Researcher: The target is a Mut7-C RNAse domain-containing protein from Syntrophobacteraceae. Its site spans helices and loops, mixing hydrophobic and charged side chains.

Target sequence: MSERPSPEKRFVVDIMLGKVAKWLRILGFDARCLRVDSSAQVTRFREEGRIIVTRRRQWCGSTGVFCLTSNDPSEQLKELIAAVPIRLEELRPLRRCILCNLDLEVLPRDRVFGRVPDFVFETNECFHHCPGCGRIYWPGTHLVRMVERMRRELNWSG

Starting minibinder: MKELEELIKKVENATEEELAEIVEKFFKIDDELFEKSWKKDFSGFFTPASEDGLYMHKIDYYLMKIKKRSPELKKRVDEYYKSKQ

The predicted pose of the binder on its target:
């Protein structure tokens, strides 16, 4: 199949789960992080097509709401990956600002010089930046290592 | 990170034997920083927003320089990274 009509997964993560929100952004997902404390919010986010992630029991059992039970962030992520589910081929590292939740944009190398340490500039060809906060992102050998560890430890079903 | 900066200062004038010791210490620090980032929020893997991420990238940079100076240590460094995949 050469093209898929369905949109990529997007999330709203309750503010008590901030690390999960950051993890989802690292994986490339749109993940808003805010307090989820009214049924009107739940309805609105669901109508927007967002997957709601929380630990608040009053929202558990609602369609499109995933309640995480563990207190440990890595276990919380495992729960979420299994429950949604999130498939390994959906991951898009270096596509979303970890802090602003905005799509990263390609930054031409000639606009990077002087804005990162020289050793970073000398060892990387491809840079991205956040249009909101201006932070510059680049891949490292640790990205590959991180992805491989996630493959081993997060028990992907697909 | 004071320990890392002390090691970096030694790289330029190190003997082959001293470089071998420095490389093993780089691996230890790299692994510790990776595990720290893994347990927290992964921020150390991608951006200058985290000092740990810059330290890991700096280790990678100096390991690349050492690989160019020593074919024997190149093999050791390559084996380290392969073992972490």
């Amino acid at each position: 199949m050469s093209e898929r009509p369905s949109p990529e997964k997007r999330f709203v993560v309750d503010i008590m789960l901030g690390k999960v929100a950051k993890w989802l952004r690292i994986l490339g997902f749109d993940a808003r992080c805010l307090r989820v404390d009214s049924s009107a919010q739940v309805t609105r986010f669901r109508e927007e097509g967002r997957i709601i992630v929380t630990r608040r029991r009053q929202w558990c059992g609602s369609t499109g709401v995933f309640c995480l039970t563990s207190n440990d962030p890595s276990e919380q992520l495992k729960e979420l990956i299994a429950a949604v589910p999130i498939r390994l081929e959906e991951l898009r590292p270096l596509r979303r600002c970890i802090l602003c939740n905005l799509d990263l944009e390609v930054l031409p190398r000639d606009r990077v010089f002087g804005r990162v340490p020289d050793f970073v500039f000398e060892t990387n060809e491809c840079f991205h930046h956040c249009p909101g906060c201006g932070r510059i992102y680049w891949p490292g050998t640790h990205l590959v290592r991180m992805v491989e560890r996630m493959r081993r430890e997060l028990n992907w079903s697909g | 990170m004071k320990e890392l900066e002390e090691l970096i200062k030694k790289v330029e004038n190190a003997t082959e034997e001293e470089l071998a010791e420095i490389v093993e210490k780089f691996f230890k620090i790299d692994d510790e920083l990776f595990e720290k980032s893994w347990k927290k929020d992964f921020s150390g893997f991608f951006t200058p927003a985290s000092e740990d991420g810059l330290y890991m990238h700096k280790i990678d940079y100096y390991l690349m320089k050492i690989k160019k100076r020593s074919p024997e240590l190149k093999k050791r460094v390559d084996e380290y990274y392969k073992s972490k995949q």

Modeller: All structures here are computed, and every verdict on binding is a prediction from a modelled interface, not a measurement.

Researcher: Trial 1 changes the binder's F to S at position 46 and H to N at position 57. F46 touches target I26, L94, I98, Y137 and L143; H57 touches target F119 and V120 and hydrogen-bonds to W138. What happens?

Modeller: The pair is predicted to be tolerated. S46 keeps only I98, and N57 loses W138. A new hydrogen bond from binder T47 to W138's backbone may compensate. The start remains the running best.

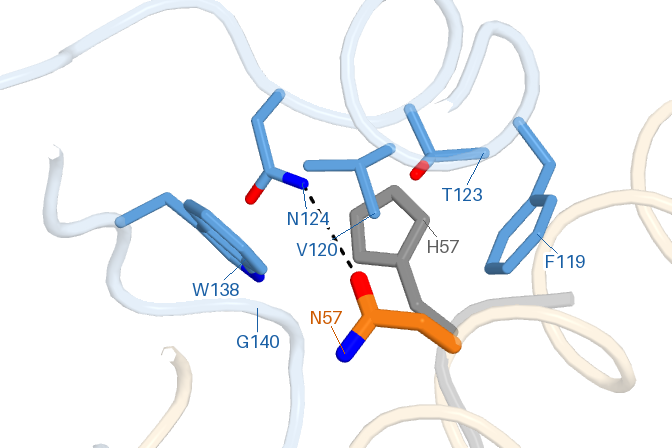
H to N at position 57 near target F119 and W138, with the old side chain gray, the new orange and the target blue. Here and below, any dashes link polar atoms that lie close in one sampled model; the text counts only contacts that most of the models share.

Researcher: Trial 2 makes F to M at position 34 and Y to T at position 61. F34 rests on target R145 and M146, Y61 on F119 and T123.

Modeller: It ranks worse. M34 keeps both partners, but T61 loses T123, and hydrogen bonds to target H142 and W138 disappear. Either missing ring could be responsible.

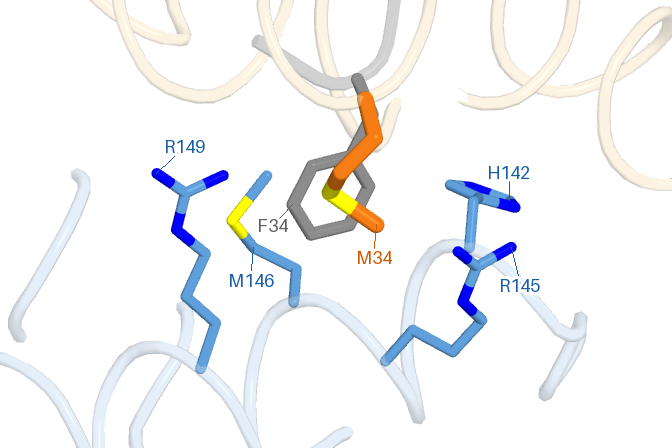
F to M at position 34, beside target R145 and M146.

Researcher: What about trial 3, W to D at position 38 and H to L at position 57? W38 covers target M146, R149 and M150; H57 bonds to W138.

Modeller: It is predicted to bind far more weakly. D38 forms a salt bridge with R149 but leaves both methionines, and L57 touches W138 without bonding. Charge pairing probably cannot replace tryptophan's broad surface, though both mutations may contribute.

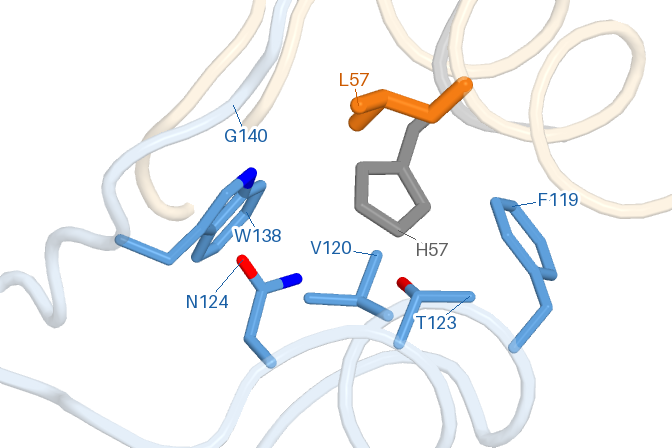
H to L at position 57, beside target F119 and W138.

Researcher: Trial 4 pairs F to Q at position 34 with F to Y at position 45. Both phenylalanines touch target M146.

Modeller: That is inferior by the score. Q34 hydrogen-bonds to target H142, while Y45 contacts H142 and M146. Losing F34's packing may outweigh these additions.

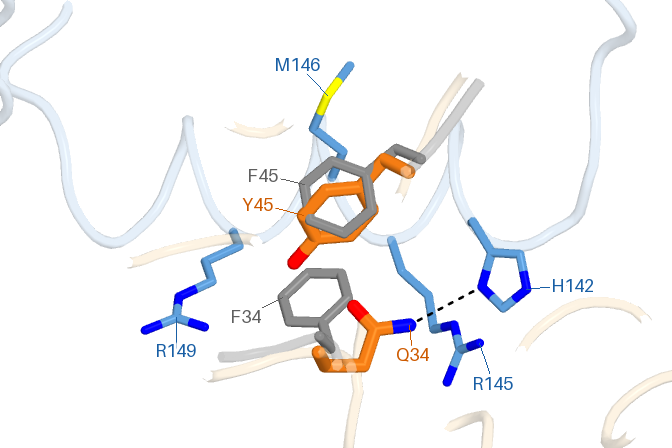
F to Q at position 34 and F to Y at position 45, near target H142 and M146.

Researcher: Trial 5 brings E to Q at position 35 and Y to D at position 61. E35 forms a salt bridge with target R149; Y61 spans F119 and T123.

Modeller: These are expected to reduce affinity. Q35 has no stable partner and D61 retains only F119, so lost charge pairing and lost packing are both plausible causes.

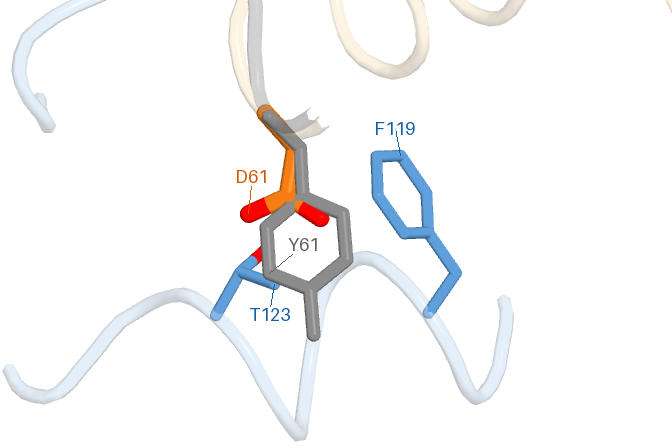
Y to D at position 61 near target F119 and T123, with the old binder overlaid on the new pose.

Researcher: And trial 6, E to R at position 35 with K to E at position 40? E35 pairs with target R149, while K40 grazes target K19.

Modeller: The combination is predicted to be damaging. Both new residues only brush those partners. The missing salt bridge likely matters, consistent with trial 5.

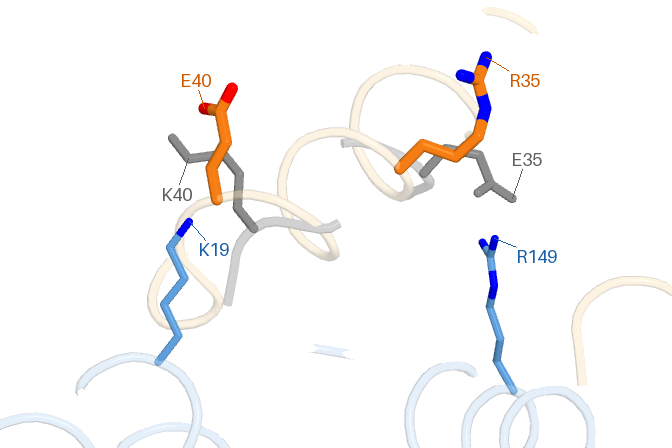
E to R at position 35 and K to E at position 40, with target R149 and K19.

Researcher: Trial 7 makes K to R at position 40 and A to V at position 49. The originals skim target K19 and R135, respectively.

Modeller: It ranks about the same. R40 finds no lasting contact, and V49 reaches target I98, apparently adding little.

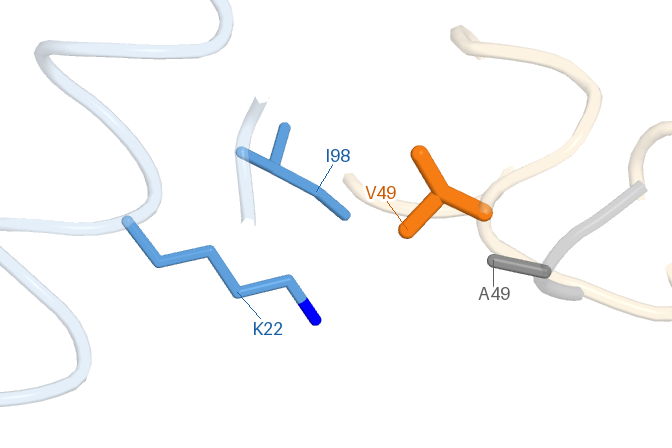
A to V at position 49 near target K22 and I98, with the old binder overlaid on the new pose.

Researcher: Trial 8 has Y to S at position 81 and K to L at position 84. Y81 grazes target T141; K84 lies against the similarly positive R145.

Modeller: Predicted affinity is essentially unchanged. S81 makes no stable contact, and L84 still touches R145. Relief from repulsion may be offset by binder D30 losing its salt bridge there.

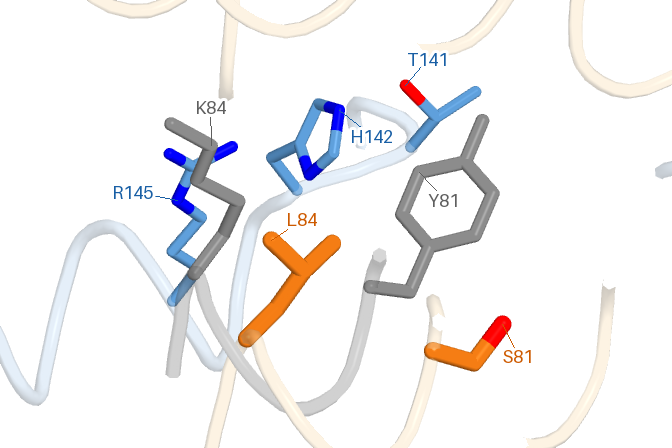
Y to S at position 81 and K to L at position 84, near target T141 and R145.

Researcher: Trial 9 combines D to E at position 30 with H to F at position 57. D30 engages target H142 and R145; H57 bonds to W138.

Modeller: The two designs rank alike. E30 makes only glancing contacts, while F57 lies against target F119, W138 and H142. New hydrogen bonds from binder D60 and Y80 may replace those lost.

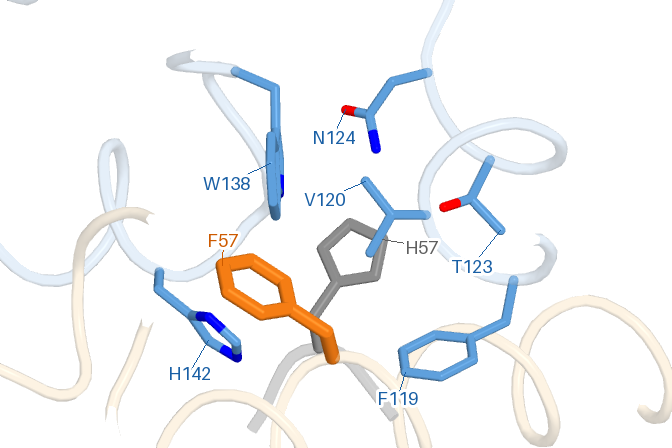
H to F at position 57, among target F119, W138 and H142.

Researcher: What of trial 10, F to R at position 34 and Y to W at position 81? F34 sits on target R145 and M146; Y81 hardly reaches T141.

Modeller: It ranks far worse. The binder cannot be placed reliably, so its contacts are unknown. Arginine beside R145 could be repelled, but that is conjecture.

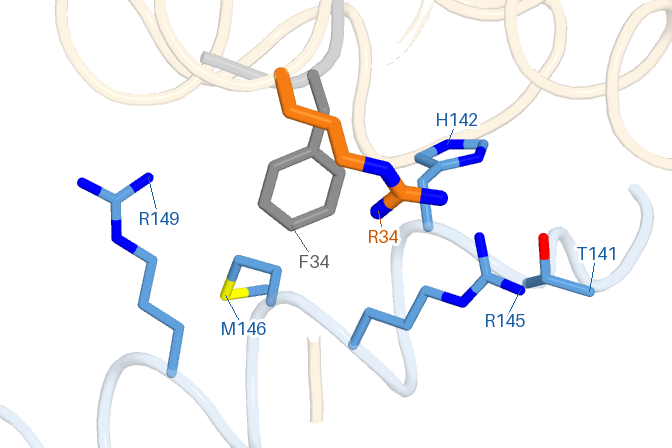
F to R at position 34, with target R145 and M146.

Researcher: Trial 11 makes F to T at position 46 and P to D at position 48. In this binder loop, F46 meets the target's hydrophobic patch around L94, and P48 touches W138.

Modeller: It is predicted to bind more tightly and becomes the running best. T46 keeps L94 and L143 and gains a backbone-to-backbone hydrogen bond with W138, which D48 also touches. Together they may let the loop settle better.

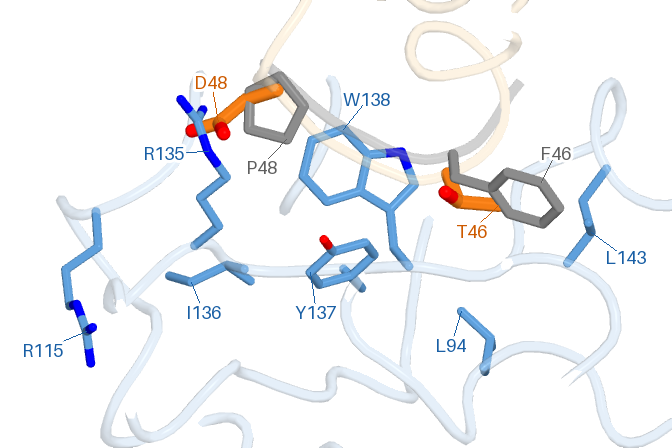
F to T at position 46 and P to D at position 48, near target L94, W138 and L143.

Researcher: On that design, trial 12 adds H to N at position 57 and K to M at position 67. H57 touches target F119 and bonds to W138; K67 has no consistent partner.

Modeller: They are predicted to be tolerated, but are not kept. N57 bonds to target N124 and W138, while M67 stays unengaged. Contacts lost at target H142 may cancel the gain.

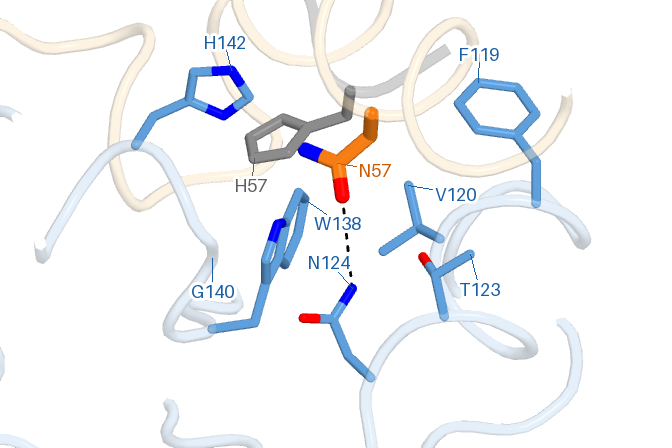
H to N at position 57, beside target N124 and W138.

Researcher: Trial 13 pairs H to N at position 57 with Y to F at position 81. Again, H57 meets target F119 and W138, and Y81 skims T141.

Modeller: This is superior by the score, and both carry forward. N57 hydrogen-bonds to target T123, N124 and W138; F81 leans on H142. Since N57 brings no net gain in trial 12, F81 may make the difference, alone or with N57.

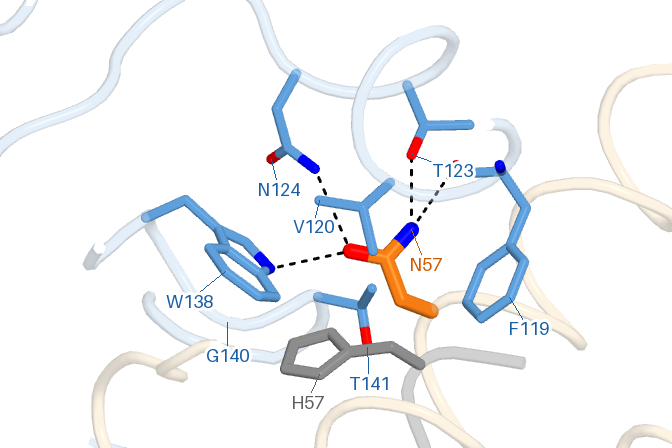
H to N at position 57, among target T123, N124 and W138.

Researcher: Trial 14 makes K to V at position 40 and Y to K at position 61. K40 now has a backbone hydrogen bond with target K19; Y61 covers F119, E122 and T123.

Modeller: These are expected to reduce affinity sharply. V40 loses that bond, and K61 forms a salt bridge with E122 but leaves T123. As with threonine and aspartate here, the missing ring may matter, though binder D41 also loses target K22.

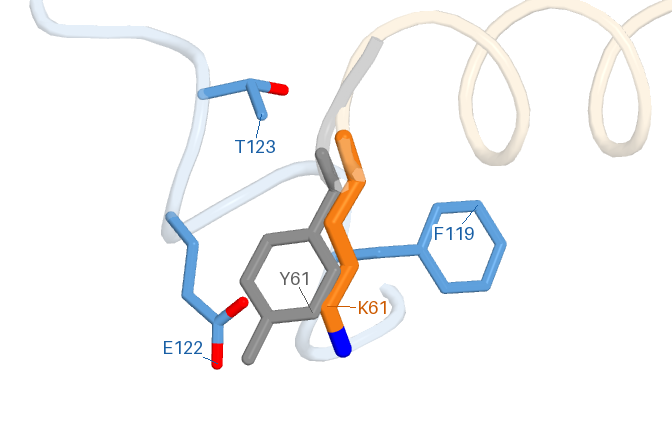
Y to K at position 61, beside target F119, E122 and T123.

Researcher: And trial 15, T to D at position 47 with L to I at position 54? T47 contacts target R135 and Y137; L54 contacts F119 and W138.

Modeller: It ranks worse than the running best. D47 bonds to target I136's backbone but leaves Y137, and I54 scarcely reaches F119. Reduced packing against these aromatics probably outweighs the new bonds.

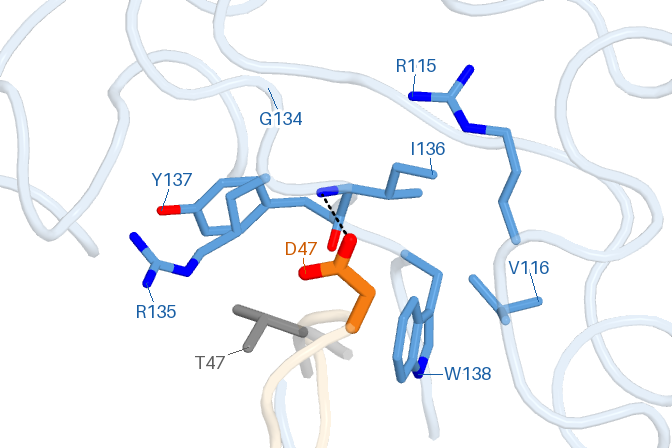
T to D at position 47, near target R135, I136 and Y137.

Researcher: Trial 16 brings K to S at position 40 and G to M at position 44. K40 bonds to target K19; G44 brushes G140.

Modeller: The pair is predicted to be advantageous and is kept. S40 only grazes K19, but M44 makes a backbone hydrogen bond with target W138 and rests on H142. Binder F42 gains target K22 and I26. The added packing may explain it, though neither mutation is isolated.

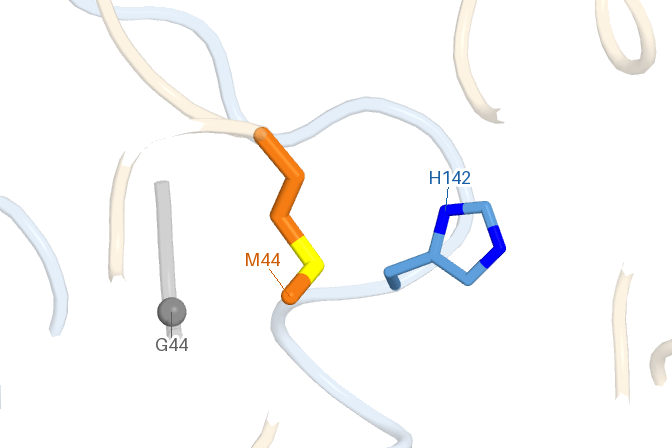
G to M at position 44 near target H142, with the old binder overlaid on the new pose.

Researcher: Which design is best overall?

Modeller: The one combining trials 11, 13 and 16, with S40, M44, T46, D48, N57 and F81. It ranks far better than the start, with a confidently predicted interface.

Final sequence: MKELEELIKKVENATEEELAEIVEKFFKIDDELFEKSWKSDFSMFTTDASEDGLYMNKIDYYLMKIKKRSPELKKRVDEYFKSKQ

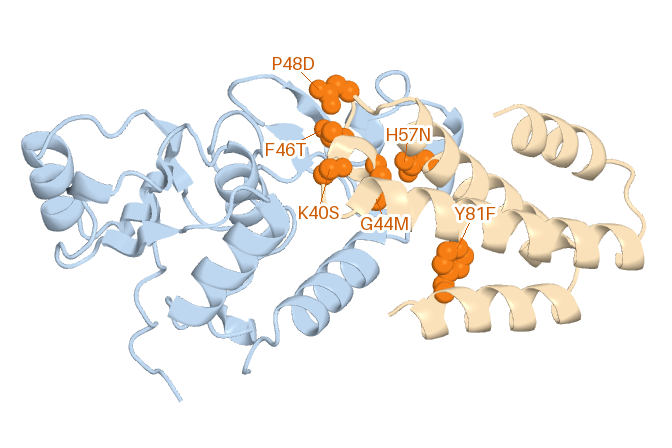
The final complex, target pale blue and binder pale orange, with mutated side chains as orange spheres.

Researcher: What does this target want from a binder?

Modeller: Mutations come in pairs, so individual roles are inferred. The predictions favor aromatics at binder positions 34 and 38 against the target helix bearing M146 and M150, with acids at 30, 31 and 35 facing R145 and R149. In the binder loop, they favor hydrophobic F42, M44 and F45, then small polar T46, T47 and D48 along target R135 to W138. Binder L54 and Y61 cover target F119, while hydrogen-bonding N57 is favored alongside aromatic F81.

They argue against removing the rings at binder positions 34, 38 and 61 or the acid at 35, and against trading broad packing for an isolated salt bridge.